The target is a bacterial DUF6504 domain-containing protein: MITEIDEPIKVGAVFGADCIGGKKIKPVWFAWKGRQYRIKEVTYTWTNKEGRAVIYYFSVTDSQNLYEIAYNTETMVWRLMAVEVEG

The starting binder is a nanobody, numbered sequentially along its chain: EVQLVESGGGLVQAGGSLRLFCAASGFAVRRVPMAWLRQAPGKRREWVAMIFRLGTKFYADSVKDRFTISRDNAKNTVSLQMNSLKPEDTAIYFCAAAEKPGDIDEDNFDHWGQGTQVTVSS

The two are predicted to dock like this:
């Protein structure tokens, strides 16, 4: 079951030259609705523009669910875009 | 064997509409990012629209609010509804899939269709 969320979240990320998809940033956990989710794998990355802002997108999994999260490089705000729960 | 087959292209007057279809075999369209790209004569191929596994959709600024990408998981197809067409939309349109994990840009889709011609007359 896929649920559209589009909410701000907190994200722990690693910065550096070795990060994923040519980006200098790799998310490793996020917090949503009082729970922390460890990111086991980042499977896809994508970059898009919304107006003048460059947005990085990540498809991630915590071994149970799939998530799509986004990082606005201008505002430094992370958002949880959608979740797929087995069901 | 993976195949992508586009259809629905043709000649249309400016302001008109077309719907492109991409039939996939060898994998499920729901499982991977799917995209439409286009290449006009004398230009580089450019990204047009994408839909990620969880349904998040992205559009190039030039087509935003006029084009809609959609996915039919039961028929294993992806479509592109193109409204308010302009002569500058004239191009060969390609369906593409990113089956392998990684960063997605116009040069690293794993599977491509042969393309379908869209011509918009003024």
């Amino acid at each position: 079951m896929i649920t559209e969320i589009d909410e701000p979240i907190k994200v722990g990320a690693v910065f550096g030259a070795d990060c994923i998809g040519g980006k200098k940033i790799k998310p490793v956990w996020f917090a949503w609705k009082g729970r922390q989710y460890r990111i086991k794998e980042v499977t896809y990355t994508w970059t898009n523009k919304e107006g003048r802002a460059v947005i990085y997108y990540f498809s991630v999994t915590d071994s149970q669910n799939l998530y799509e999260i986004a990082y606005n490089t201008e505002t430094m705000v992370w958002r949880l875009m959608a979740v797929e729960v087995e069901g | 064997e993976v195949q992508l087959v586009e259809s629905g292209g043709g000649l249309v007057q400016a302001g008109g509409s077309l719907r492109l279809f991409c039939a996939a075999s060898g994998f499920a369209v729901r499982r991977v990012p799917m995209a439409w790209l286009r290449q006009a004569p004398g230009k580089r191929r450019e990204w047009v629209a994408m839909i990620f596994r969880l349904g998040t959709k992205f559009y190039a600024d030039s087509v935003k609010d006029r084009f809609t990408i959609s996915r039919d998981n039961a028929k294993n197809t992806v479509s592109l509804q193109m409204n308010s067409l302009k002569p500058e939309d004239t191009a060969i349109y390609f369906c593409a899939a990113a089956e392998k994990p990684g960063d997605i840009d116009e040069d690293n889709f794993d599977h491509w269709g042969q393309g379908t011609q869209v011509t918009v007359s003024s």

All structures and binding effects described here are computed; none has been measured.

Binder D103, in CDR3, rests against target G21, forms a salt bridge with K23 and hydrogen-bonds to T45. Does the D103E variant gain or lose affinity?

Prediction: Neither; affinity is about unchanged. Glutamate keeps the charge and the same contacts. The starting design remains the parent, the best design so far, which only an improved variant replaces.

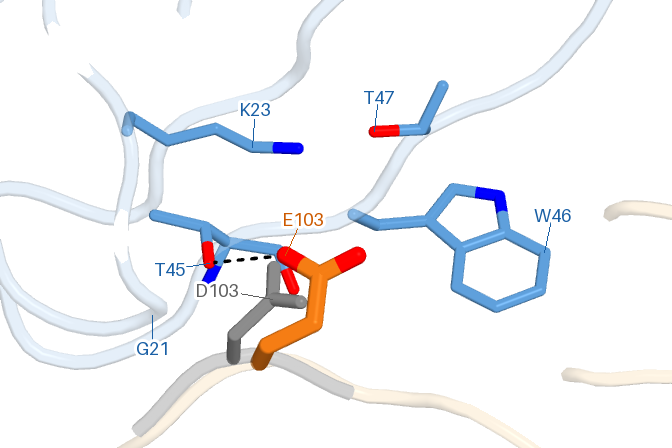
D103E, with the old side chain gray, the new one orange, and target residues including G21, K23 and T45 blue. Each close-up shows one of several predicted models, with close polar atoms joined by dashes; the description keeps to bonds found in a majority of the models.

Binder L54, in CDR2, nestles among target I2, L66, Y67, E68, A82, V83 and E84. Could L54Y weaken the interaction?

Prediction: Yes, it likely does. Tyrosine hydrogen-bonds to target S59 but retains only I2 and E68 from the original patch. Its rigid ring probably fits less well than leucine.

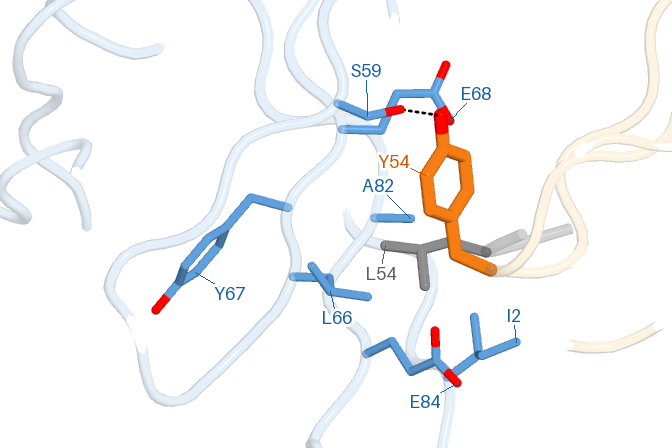
L54Y among target I2, S59, L66, E68 and E84.

Binder I104, in CDR3, touches target Y44 and W46 while its backbone pairs with that of T45. Is the I104V variant a stronger binder?

Prediction: Yes, stronger, and it becomes the parent. Valine keeps Y44 and T45 but gives up W46. The smaller branched side chain may settle more easily beside the target strand.

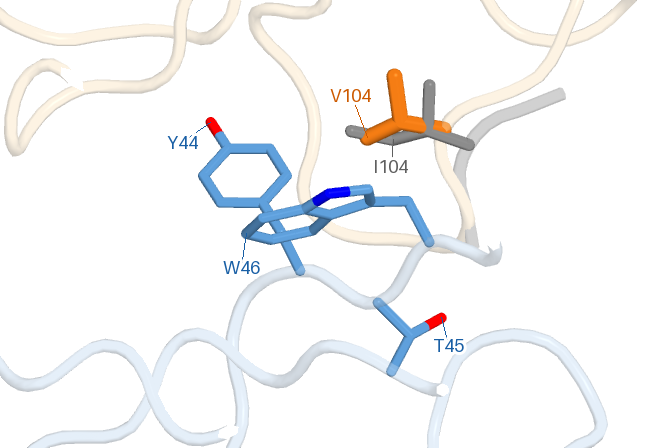
I104V beside target Y44, T45 and W46.

Binder F52, in CDR2, lies against target W46. Does F52I help or hurt?

Prediction: It hurts. Isoleucine touches target W46 and E68, and binder M50 gains contact with W46, but binder L54 loses its backbone hydrogen bond to E68. Branching close to the backbone may disturb the loop.

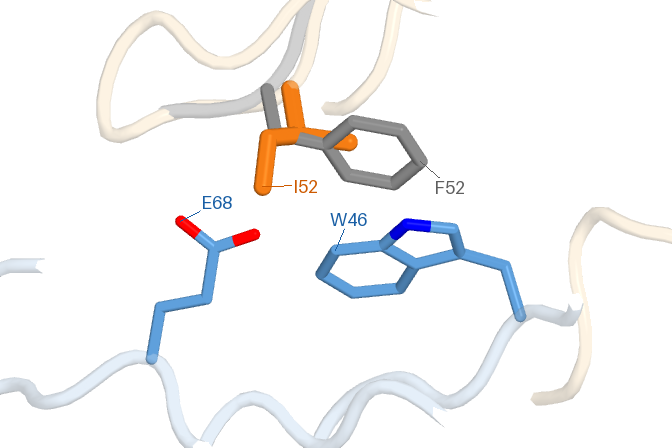
F52I beside target W46 and E68.

Binder D103 still meets target G21, K23 and T45, now with valine as its neighbor. Is the nanobody a worse binder than the parent after D103E?

Prediction: No, it binds about the same, and the parent stays. Glutamate again reproduces the contacts, suggesting that either acid can reach the target's lysine.

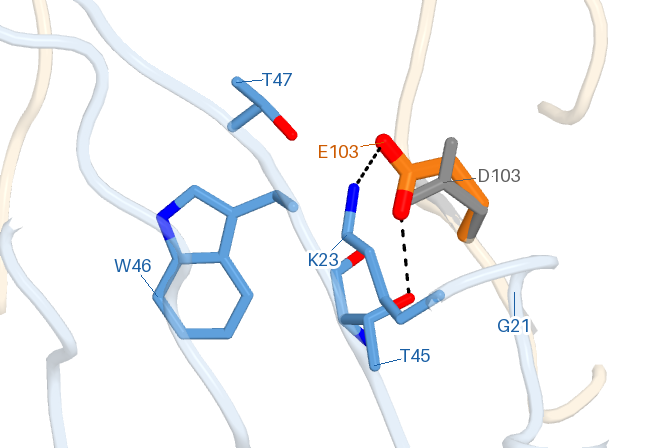
D103E near target G21, K23 and T45.

Binder L54 contacts target I2, Y67, E68, A82, V83 and E84, with a backbone hydrogen bond to E68. What is the call on L54G: keep, cut or indifferent?

Prediction: Cut; binding worsens. The backbone bond survives and binder T56 adds its own to target E68, but glycine has no side chain to cover the patch. Lost hydrophobic packing is the likely cost.

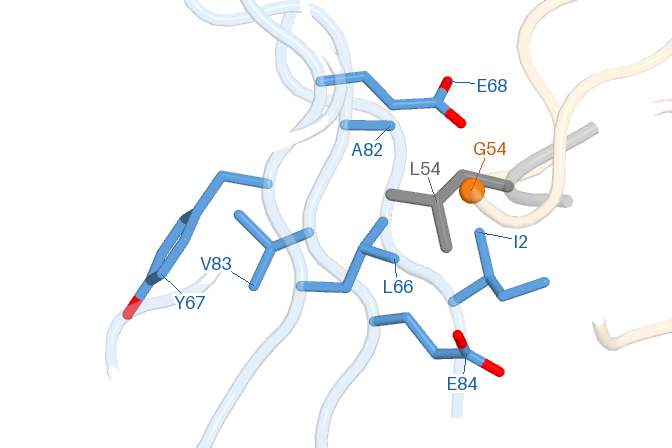
L54G among target I2, Y67, E68, A82, V83 and E84.

Binder V32, in CDR1, grazes target Y44; binder F58, in CDR2, lies against target W46, N48 and Y57; and binder D103 meets target G21, K23 and T45. Does a variant with V32L, F58T and D103E gain or lose affinity?

Prediction: It gains affinity, and all three edits enter the parent. Each new residue keeps its predecessor's partners. Binder W47 and M50 gain packing with target N48 and W46 respectively, and binder R53 gains a backbone hydrogen bond to target E68, while binder A98 loses its bond to target Y44. The smaller threonine may let CDR2 settle closer, though this variant cannot separate the edits.

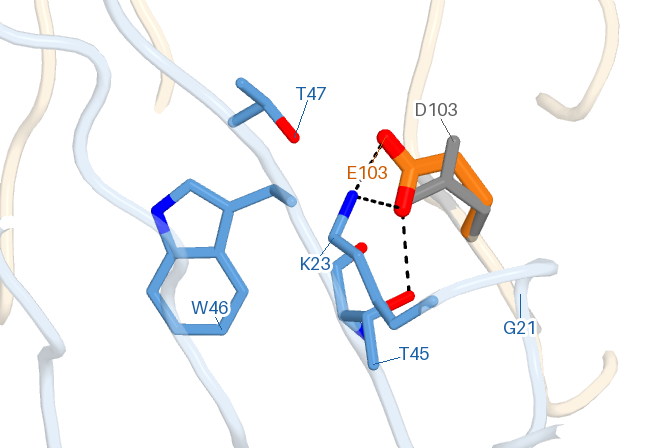
D103E alongside target G21, K23 and T45.

Binder Y59 bonds through its backbone to target N48, binder P101 touches target T43, and binder E103 engages target G21, K23 and T45. Could Y59F, P101Q and E103I together weaken the interaction?

Prediction: Unlikely; it should stay similar, so the parent stands. F59 and Q101 preserve the old contacts, I103 retains only target G21, and binder A98 regains its bond to target Y44. The salt bridge appears dispensable, unless the other changes offset its loss.

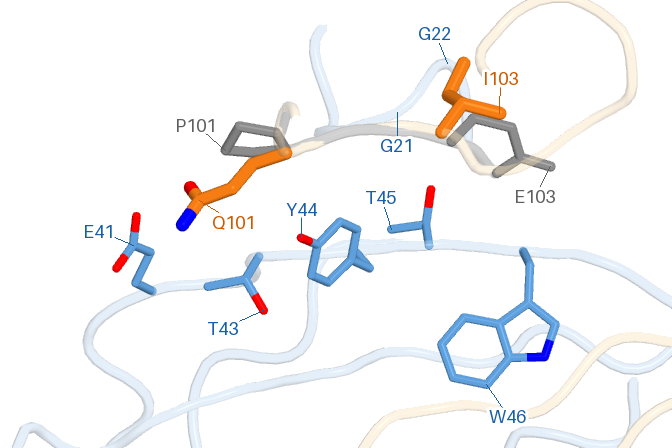
E103I and P101Q near target G21, T43 and T45.

Binder V104 sits against target Y44 and pairs backbones with T45. Is the V104I variant a stronger binder?

Prediction: No, it is weaker. Isoleucine makes the same contacts, so these do not explain the difference, but the result agrees with the earlier preference for valine.

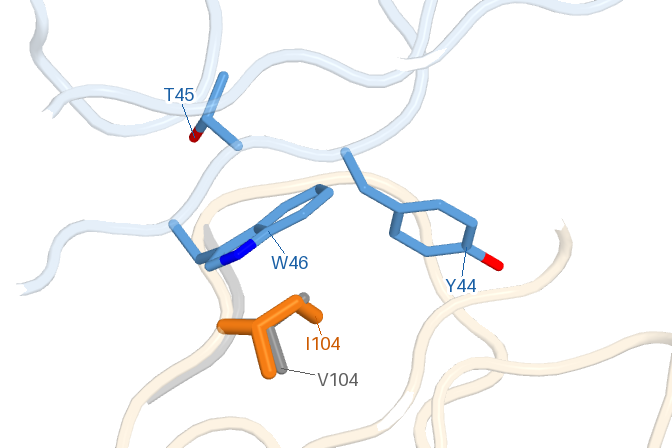
V104I beside target Y44, T45 and W46.

The ring of binder F52 rests on target W46. Does F52A help or hurt?

Prediction: It helps, and A52 joins the parent. Alanine still touches W46, and binder T56 reaches target M81, although binder R53 loses target L66 and its salt bridge with E84. Since isoleucine fares worse than phenylalanine, the loop may benefit specifically from a very small, unbranched residue.

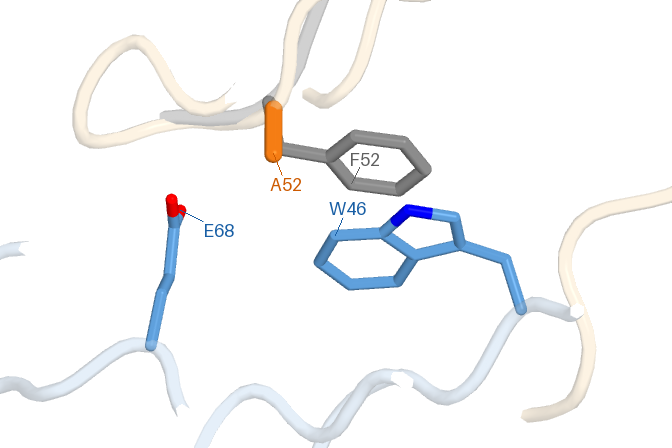
F52A beside target W46 and E68.

Binder Y59 bonds through its backbone to target N48, binder G102 pairs backbones with target T43 and T45, and binder E103 engages target G21, K23 and T45. Is binding worse than the parent's after Y59N, G102V and E103S?

Prediction: Yes, far worse. N59 keeps its bond, but V102 loses target T43 and S103 only brushes glutamate's partners. Target Y44 loses a backbone bond from binder E99 and gains one from binder R53. Replacing flexible glycine may distort the strand pairing, but no edit can be blamed alone.

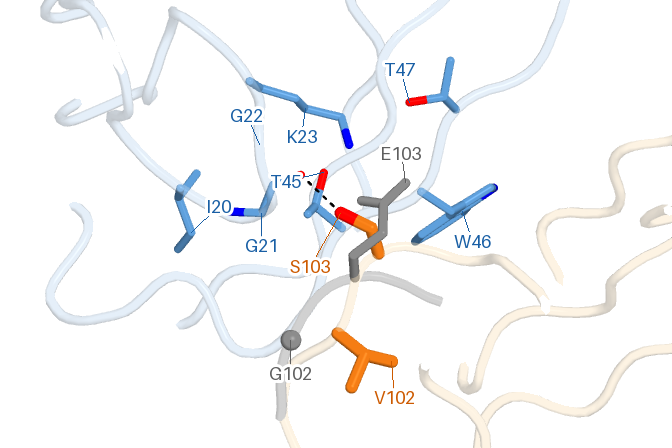
E103S and G102V near target I20, G21, K23 and T45.

Binder P101 now only skims target I20, T43 and Y44. What is the call on P101Q: keep, cut or indifferent?

Prediction: Indifferent; binding is flat, and proline stays. Glutamine makes fuller contact with T43, which apparently adds little.

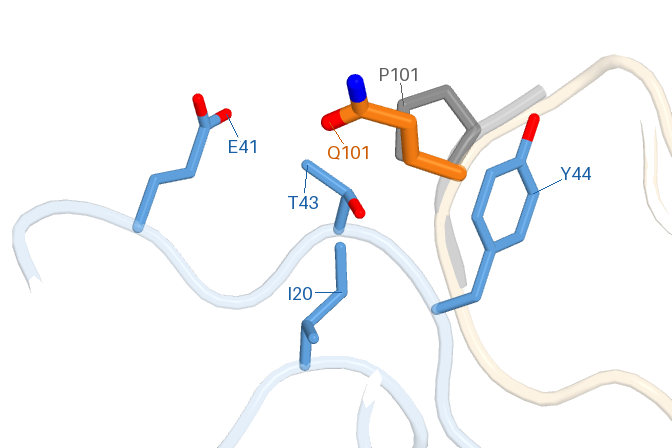
P101Q near target I20, E41, T43 and Y44.

Binder K100, in CDR3, has only glancing contact with target Y44. Does the K100R variant gain or lose affinity?

Prediction: Neither, so lysine stays. Arginine is similarly peripheral, although binder R53 regains contact with target L66. Exchanging positive side chains probably matters little at this edge of the interface.

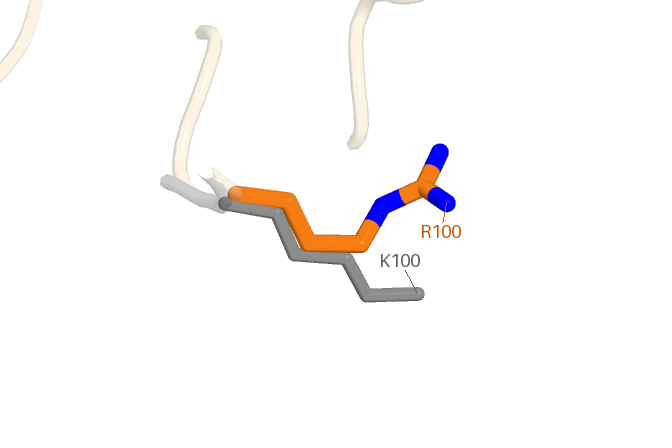
K100R, with no target residue close enough to be drawn.

Binder A52 touches target W46, binder E103 engages target G21, K23 and T45, and binder V104 meets target Y44 and T45. Could A52F, E103D and V104I together weaken the interaction?

Prediction: Yes, they likely weaken it greatly. The edited positions keep their partners, but binder W47 and Y59 lose target N48, and binder T56 loses target M81. New contacts from binder R53 and K64, including R53's salt bridge to target E84, do not compensate. The earlier single edits point to positions 52 and 104 as the likely causes.

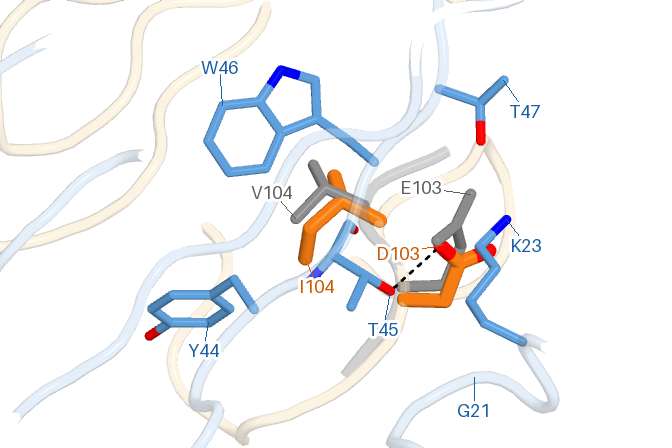
E103D and V104I near target G21, K23, Y44, T45 and W46.

Binder T58 sits against target N48 and Y57. Is the T58F variant a stronger binder?

Prediction: No, it is much weaker. Phenylalanine adds contact with target W46, but binder W47 and Y59 lose target N48, and binder T56 loses target M81. The ring may push its neighbors away, which suggests that F58T contributes to the earlier combined gain.

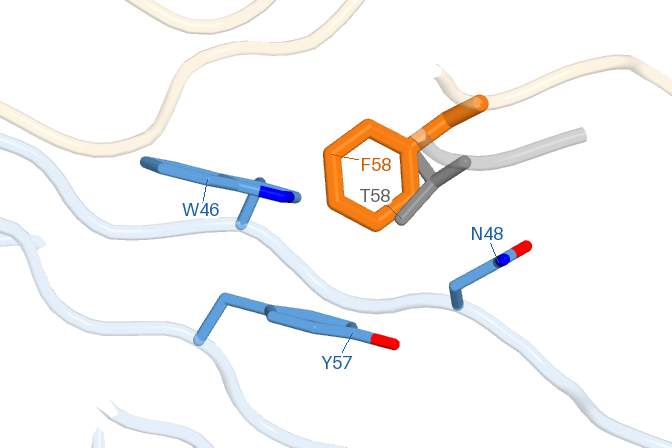
T58F beside target W46, N48 and Y57.

With binder T58 still against target N48 and Y57 in the parent, does T58Q help or hurt?

Prediction: It hurts badly. Glutamine touches both residues and adds hydrogen bonds to them, so the contacts do not explain the loss. Taken with the phenylalanine result, this suggests that threonine's compact shape matters more than polarity alone.

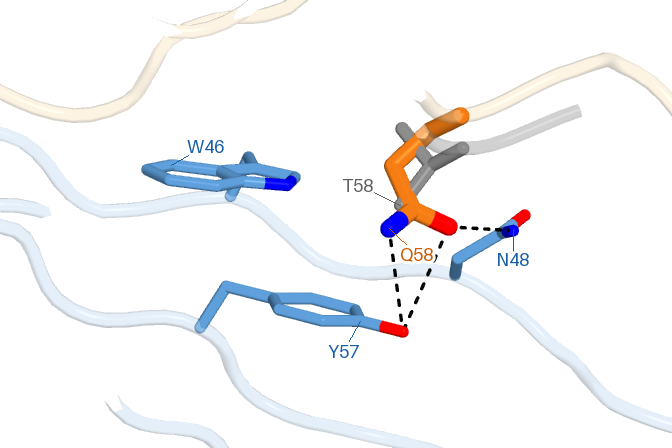
T58Q beside target W46, N48 and Y57.

Binder A52 touches target W46, binder T58 touches target N48 and Y57, and binder V104 meets target Y44 and T45. Is binding worse than the parent's after A52F, T58F and V104I?

Prediction: Yes, far worse. All three larger side chains contact target W46, and F52 also reaches target Y57 and E68. However, binder T56 loses target Y57 and M81, and binder Y59 loses its bond to target N48. Crowding around the tryptophan plausibly displaces these neighbors.

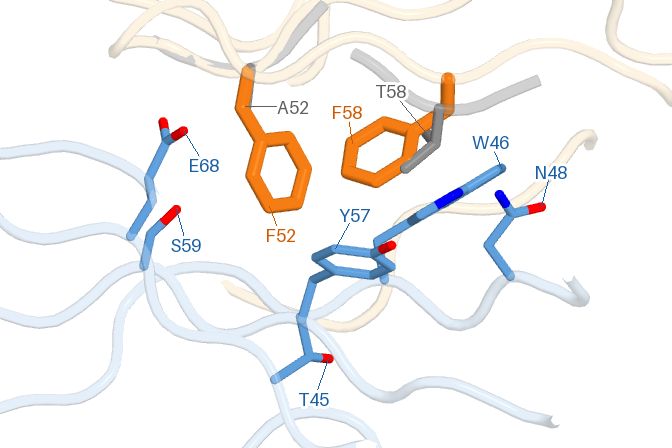
T58F and A52F near target W46, N48, Y57 and E68.

Binder P33, in CDR1, rests on target Y44, binder R53 bonds through its backbone to target E68, and binder E103 engages target G21, K23 and T45. What is the call on P33Y, R53L and E103S together: keep, cut or indifferent?

Prediction: Cut; binding worsens. Y33 adds a hydrogen bond to target S59, and L53 adds packing with target L66. S103 bonds to target T45 but gives up G21 and K23, while binder E99 loses its backbone bond to target Y44. The CDR3 losses may outweigh the gains, though the edits' separate effects are unknown.

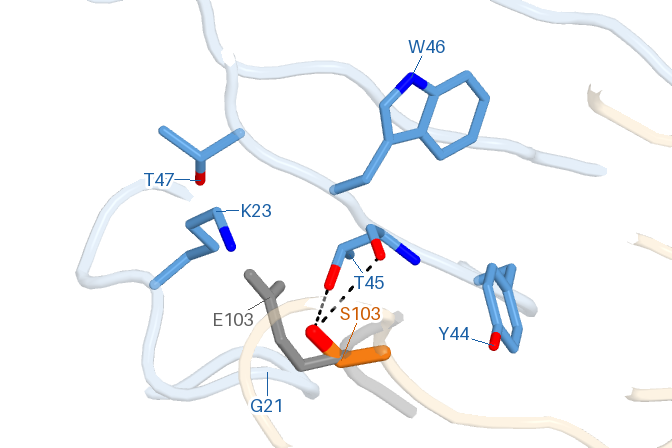
E103S near target G21, K23, Y44 and T45.

The best design overall carries V32L, F52A, F58T, D103E and I104V. It is predicted to bind far better than the starting nanobody, and its interface is modelled with confidence.

Its sequence is: EVQLVESGGGLVQAGGSLRLFCAASGFAVRRLPMAWLRQAPGKRREWVAMIARLGTKTYADSVKDRFTISRDNAKNTVSLQMNSLKPEDTAIYFCAAAEKPGEVDEDNFDHWGQGTQVTVSS

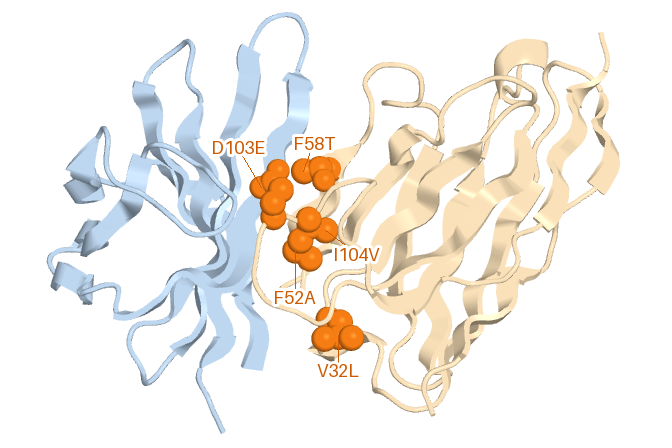
The final complex, with the target pale blue, the binder pale orange and side chains that differ from the start as orange spheres.

What does this target want from a binder? The predictions favor a CDR3 that pairs its backbone with target T43 and T45, using glycine at binder position 102 and valine rather than isoleucine at 104. Either acid serves at 103, opposite target K23, and binder positions 100 and 101 tolerate the replacements tried. The contribution of binder L32 is untested on its own.

In CDR2, the predictions favor leucine at 54 to fill the patch around target I2, Y67 and A82, alanine at 52 against target W46, and threonine at 58 beside target N48 and Y57. They argue against glycine or tyrosine at 54, isoleucine or phenylalanine at 52, and glutamine or phenylalanine at 58. Around target W46, compact side chains are preferred even when larger ones offer extra contacts.